Tuning a minibinder against a cupin protein

The target is a cupin type-2 domain-containing protein.

Target sequence: MQASIKKLNLEDEFYTPEQCFIIEQSNSGDDPDVSIARARVEPGVTTRWHRLVGTVERYVIIQGLGRVEVGSLLPQEVAPGDIVLIPPECRQRIANIGSEDLIFLAICTPRFSDAVYFDIEDHSKGLA

Starting binder sequence: GLSPQERQQAEQTLQQILQSFRALKAALEAGERDVAKLERLIKALKEAQGLYKGLSDEARLLVEERVKAAGFSFFQYMRAVQEARERINRLQQ

All structures and effects on binding described here are computed predictions, and none has been tested by experiment.

1. What does Q49N do in helix 2 of the starting binder? It is predicted to be strongly advantageous, and this design becomes the running best. Gln49 lies against target Phe14 and hydrogen-bonds to the backbone of target Tyr15. Asn49 does the same and also packs against Tyr15, although binder Arg79 loses its salt bridge to target Glu24. The shorter amide may make the same hydrogen bond with a closer fit and less flexibility.

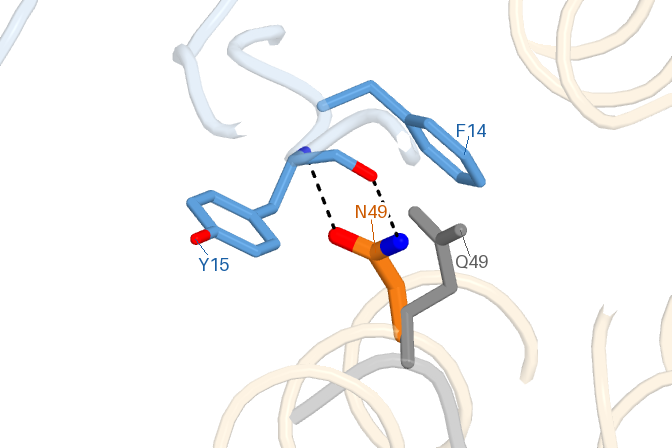
Q49N beside target Phe14 and Tyr15, with the old side chain in gray, the new one in orange and target residues in blue. Dashes in these pictures mark polar contacts in a single prediction; the discussion ignores those that don't recur across predictions.

2. How does the running best respond to M78L in helix 4? The replacement is predicted to be beneficial and is carried forward. Met78 touches target Phe14, Ile22 and Glu24, and in this model Leu78 keeps the hydrophobic partners, Phe14 and Ile22. Binder Lys46 gains contacts with target Glu11 and the Glu13 backbone, and binder Val81 meets target Asp12, while binder Phe74 and Tyr77 leave Phe14. A less flexible, branched side chain plausibly suits this patch on the target's strands.

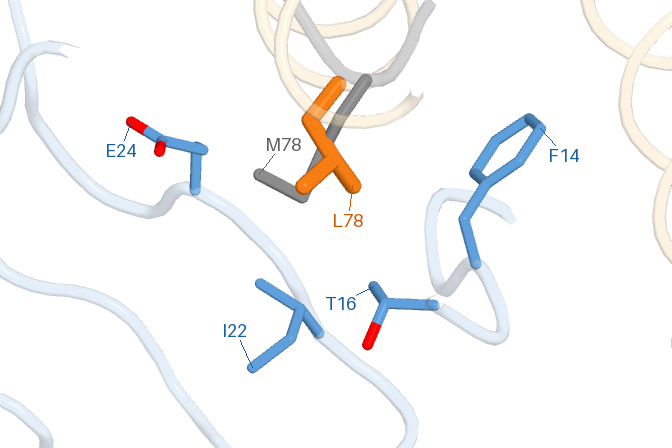
M78L with target Phe14, Thr16, Ile22 and Glu24.

3. What follows from L45V in helix 2? This design is predicted to be damaging, so Leu45 stays. Leucine rests against target Phe14, whereas the shorter valine hardly reaches it. Binder Val81 also loses touch with target Asp12 and Phe14, although binder Phe74 and Tyr77 return to that ring. Leucine's reach probably matters here, and valine is also generally less comfortable in a helix.

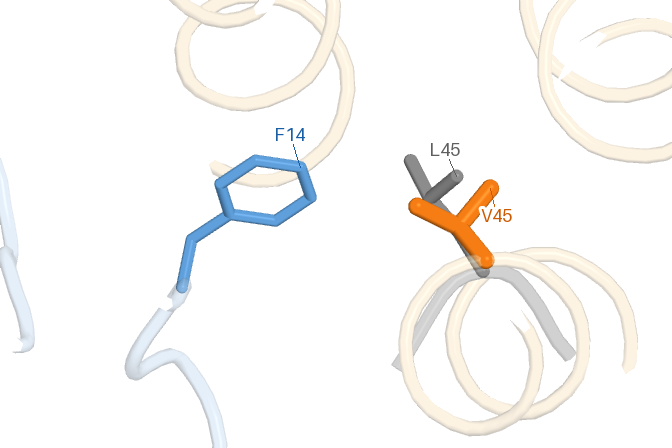
L45V next to target Phe14.

4. What happens with I17L+Y77M, in helices 1 and 4? Together they are predicted to be advantageous, and both enter the running best. Binder position 17 makes no lasting contact with the target as either residue. Tyr77 has none in the previous running best, but Met77 settles against target Phe14, and binder Lys46 gains contact with target Asp12. Flexible methionine may fit beside the ring more easily than tyrosine, though the benefit cannot be assigned to either replacement alone.

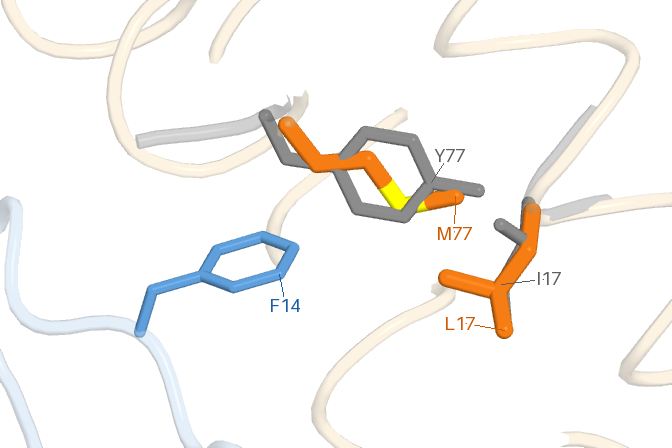
I17L+Y77M, shown with target Phe14.

5. Does Q82V in helix 4 change the picture? It is predicted to be neutral, and the running best keeps Gln82. Glutamine lies against target Glu24, while valine only grazes target Ile23 and Glu24. Elsewhere, binder Phe74 picks up target Phe14. Either the glutamine contact contributes little, or the new packing offsets its loss.

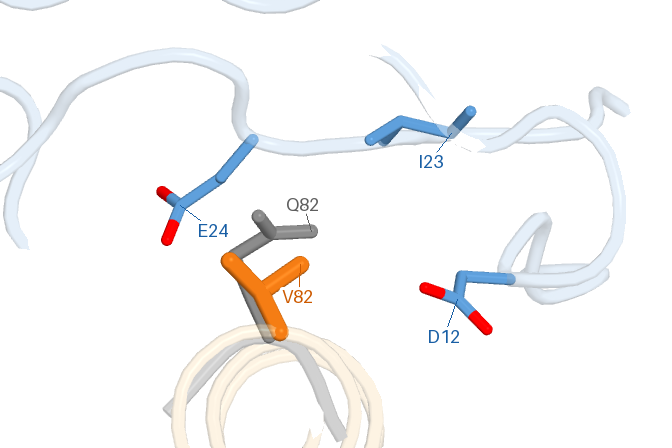
Q82V near target Asp12, Ile23 and Glu24.

6. How does F74G+R85K fare, with both replacements in helix 4? The pair is predicted to be severely deleterious and is dropped. Phe74 covers target Pro17, but glycine gives up that contact and merely brushes target Phe14. Lys85 preserves arginine's packing and salt bridge with target Asp12 and adds a hydrogen bond to the backbone of target Glu11, while binder Lys46 and Val81 lose Asp12. Glycine is the likelier cause, since it removes a ring and tends to loosen helices, but this design does not separate the two changes.

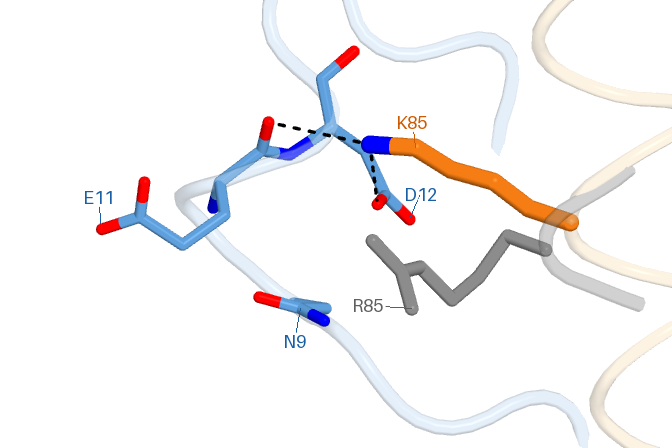
R85K with target Asn9, Glu11 and Asp12.

7. What about F74T on its own? Threonine is predicted to be damaging, so Phe74 remains. Thr74 still touches target Pro17, as phenylalanine does, and also reaches target Phe14, so the contacts alone do not explain the result. One possibility is that a small, polar, beta-branched residue covers proline less effectively than an aromatic ring and supports the helix less well.

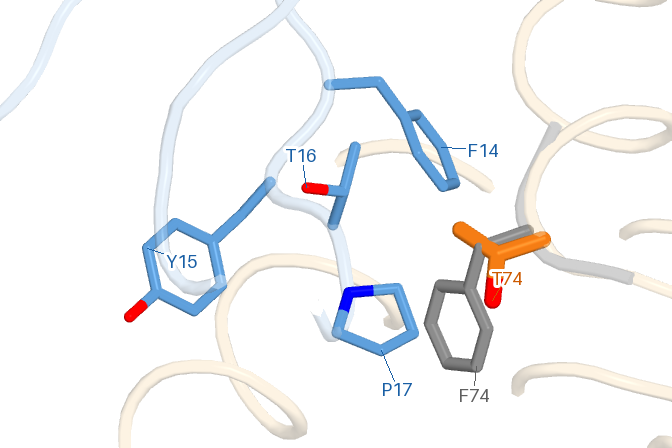
F74T alongside target Phe14, Tyr15, Thr16 and Pro17.

8. Where does N49Q+E64D, in helices 2 and 3, leave the binder? The combination is predicted to be deleterious, and neither replacement is kept. Gln49 retains asparagine's contacts with target Phe14 and Tyr15, including the backbone hydrogen bond, and Asp64 touches target Pro17 as Glu64 does. Among other shifts, binder Lys46 and Val81 leave target Asp12, and binder Glu86 loses its salt bridge to target Lys6. The result agrees with the preference for Asn49 in design 1, although Asp64 may share responsibility.

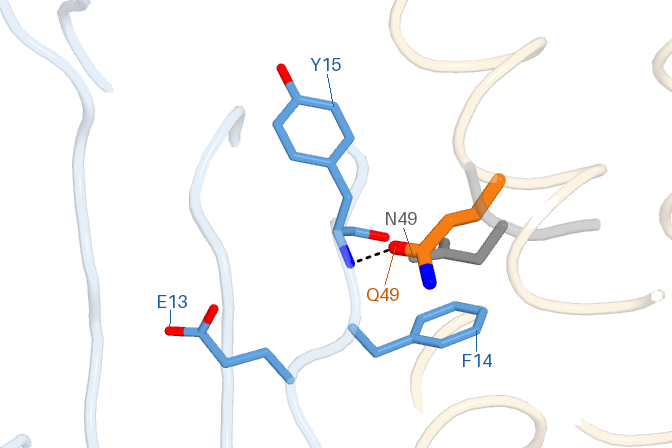
N49Q with target Glu13, Phe14 and Tyr15.

9. What does a larger ring do in F74W? It is predicted to be tolerated, with no clear gain, so the running best is unchanged. Trp74 keeps phenylalanine's contact with target Pro17 and adds target Phe14. Binder Arg79 exchanges its salt bridge to target Glu24 for other contacts with Glu24 and target Asn27, and binder Phe75 loses target Tyr117. Taken with threonine, this suggests that position 74 prefers a large aromatic side chain, with either ring serving.

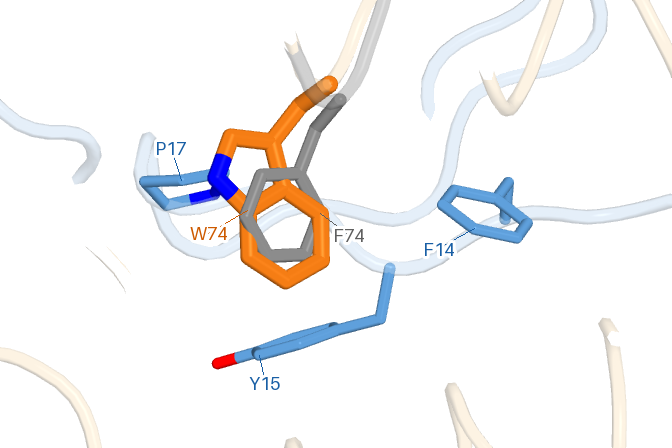
F74W beside target Phe14, Tyr15 and Pro17.

10. How much does R85T, which removes a charge from helix 4, matter? The design is predicted to be neutral, and Arg85 is retained. Arginine packs against target Asp12 and forms a salt bridge with it, while threonine keeps the packing and offers a hydrogen bond instead. Binder Gln82 gains contact with Asp12 as binder Lys46 and Val81 lose it. An uncharged hydrogen-bond donor therefore seems an adequate partner for this carboxylate.

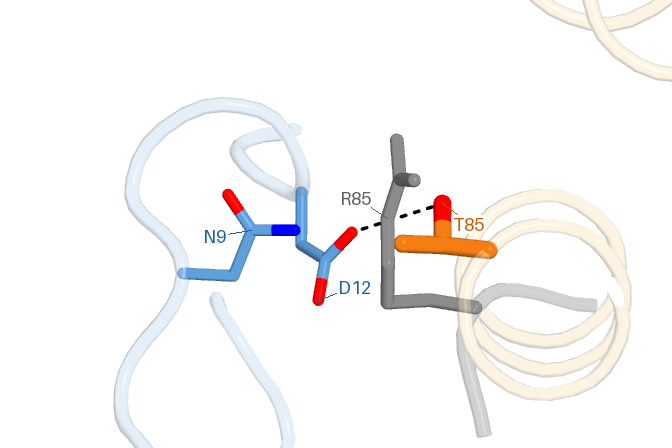
R85T near target Asn9 and Asp12.

11. What comes of Q76H, also in helix 4? Histidine is predicted to be tolerated, leaving the design about level with the running best, and it is not adopted. Gln76 only skims target Asp114, whereas His76 forms a hydrogen bond with it. A new hydrogen bond need not bring a net gain, perhaps because both partners must give up bonds to water to make it.

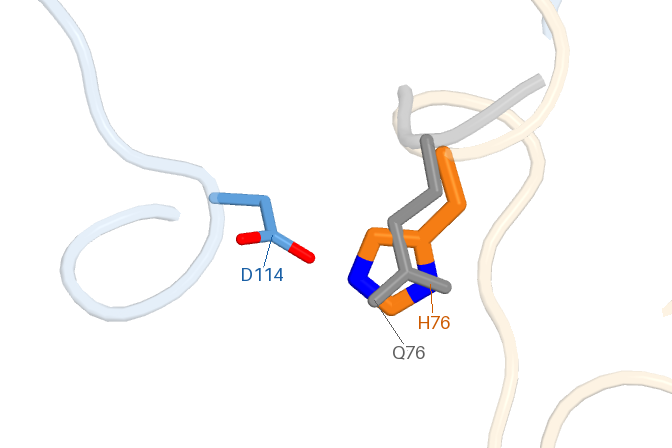
Q76H next to target Asp114.

12. What is the effect of adding a hydroxyl with F75Y in helix 4? It is predicted to be neutral, so Phe75 stays. Phenylalanine nestles among target Phe112, Asp114 and Tyr117. Tyrosine keeps Phe112 and Asp114, loses Tyr117, packs against target Glu24, and hydrogen-bonds to target Glu24 and Asn27. Binder Arg79 also comes near the like-charged target Arg111. The polar gains may roughly balance the lost aromatic contact and the possible repulsion.

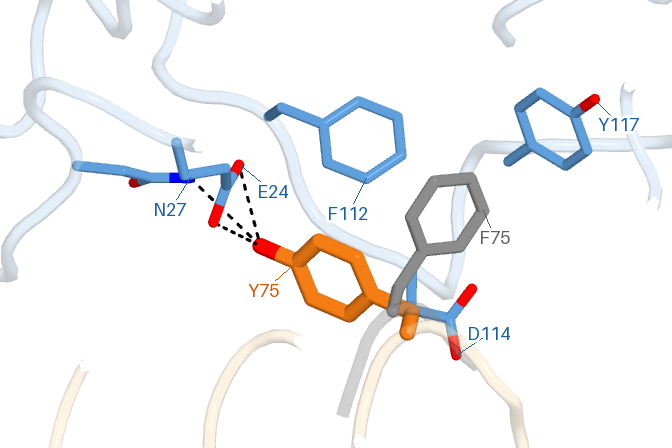
F75Y among target Glu24, Asn27, Phe112, Asp114 and Tyr117.

13. How does the binder take L61G in helix 3? The replacement is predicted to be tolerated, with little change either way, and the running best keeps Leu61. Leucine makes only glancing contact with target Arg48, and glycine has no persistent contact with the target. This side chain probably lies too far toward the rim of the interface for its removal to matter much.

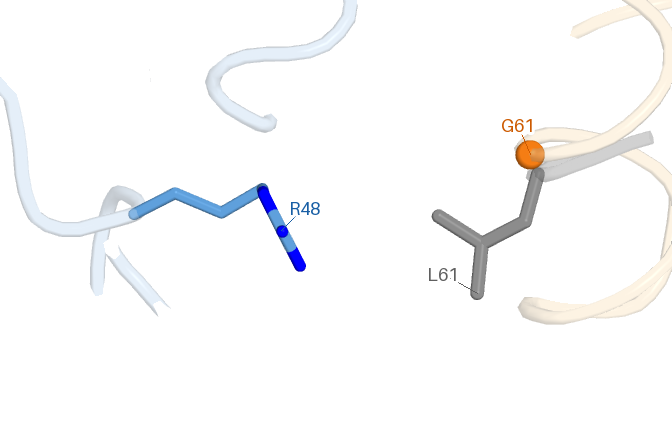
L61G near target Arg48.

14. What happens when Y52M puts methionine into helix 2? This design is predicted to be highly damaging, so Tyr52 is kept. Both residues lie against target Tyr15. Elsewhere, binder Lys46 loses target Asp12 and binder Glu86 loses its salt bridge to target Lys6, but the neutral R85T design has those losses too. The contacts thus fall short of explaining the size of the effect. A broad, rigid ring may support Tyr15 in a way that a flexible chain cannot.

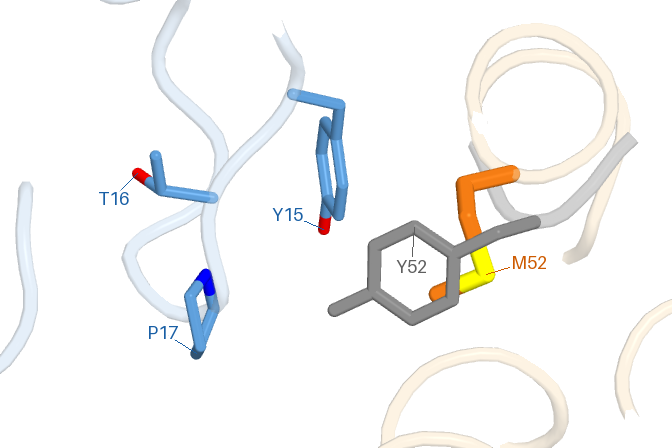
Y52M with target Tyr15, Thr16 and Pro17.

15. Does E64W in helix 3 shift the balance? It is predicted to be neutral and is not carried forward. Glu64 touches target Pro17, while tryptophan spreads across target Pro17, Arg48 and Asp119. Binder Arg79 gains a salt bridge to target Asp114, and binder Glu86 loses its bridge to target Lys6. The wider coverage may bring little because it places a largely nonpolar ring against charged residues.

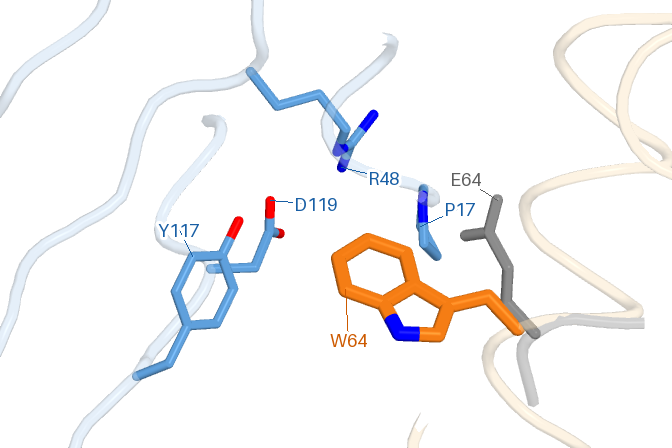
E64W beside target Pro17, Arg48, Tyr117 and Asp119.

16. What does K53R, an exchange of positive side chains in helix 2, bring? Arginine is predicted to be tolerated without being an improvement, so Lys53 remains. Either residue lies along target Tyr15 and Phe21 and forms a salt bridge with target Glu42. Both offer a long hydrocarbon stem with a positive tip, which appears to suit this site.

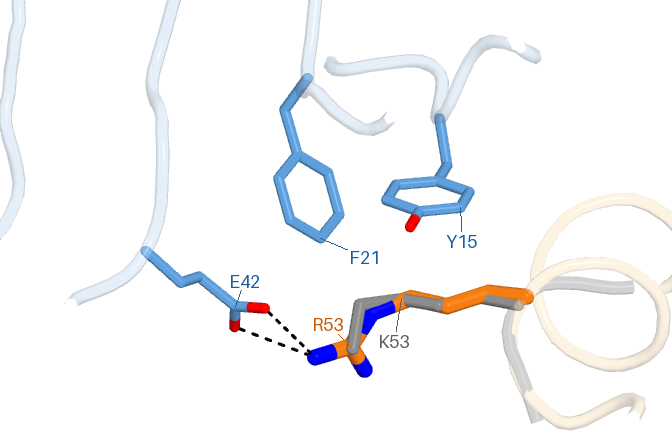
K53R with target Tyr15, Phe21 and Glu42.

The best design overall is design 4, which carries I17L+Q49N+Y77M+M78L. Together these replacements are predicted to be strongly beneficial relative to the start, and the interface is modeled with confidence.

Final binder sequence: GLSPQERQQAEQTLQQLLQSFRALKAALEAGERDVAKLERLIKALKEANGLYKGLSDEARLLVEERVKAAGFSFFQMLRAVQEARERINRLQQ

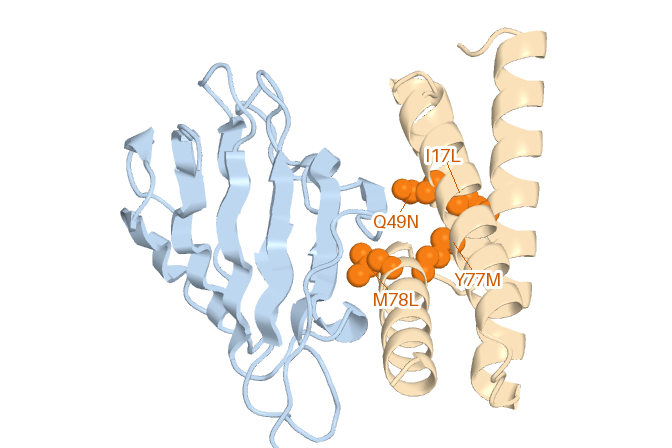
The final complex, with the target in pale blue, the binder in pale orange and the side chains that differ from the start as orange spheres.

What does this target want from a binder? The predictions favor close packing around target Phe14, Tyr15 and Pro17. Around Phe14, they favor the binder's aliphatic Leu45 and Leu78, accompanied by Val81 and Met77, although Met77 is assessed only together with Leu17. At Tyr15, they favor the short amide of binder Asn49, bonded to the target backbone, and the ring of binder Tyr52. Over Pro17, they favor a large aromatic residue at binder position 74, either phenylalanine or tryptophan.

The surrounding sites appear more permissive. Binder position 75 accepts phenylalanine or tyrosine against target Phe112 and Asp114, position 53 accepts lysine or arginine opposite target Glu42, and position 85 accepts arginine or threonine beside target Asp12. Extra contacts from binder positions 64 and 76 bring no clear predicted gain.

Within the binder, the predictions argue against shortening Leu45 to valine, lengthening Asn49 to glutamine, or giving up the rings at positions 52 and 74, even when the replacement still touches the same target residue.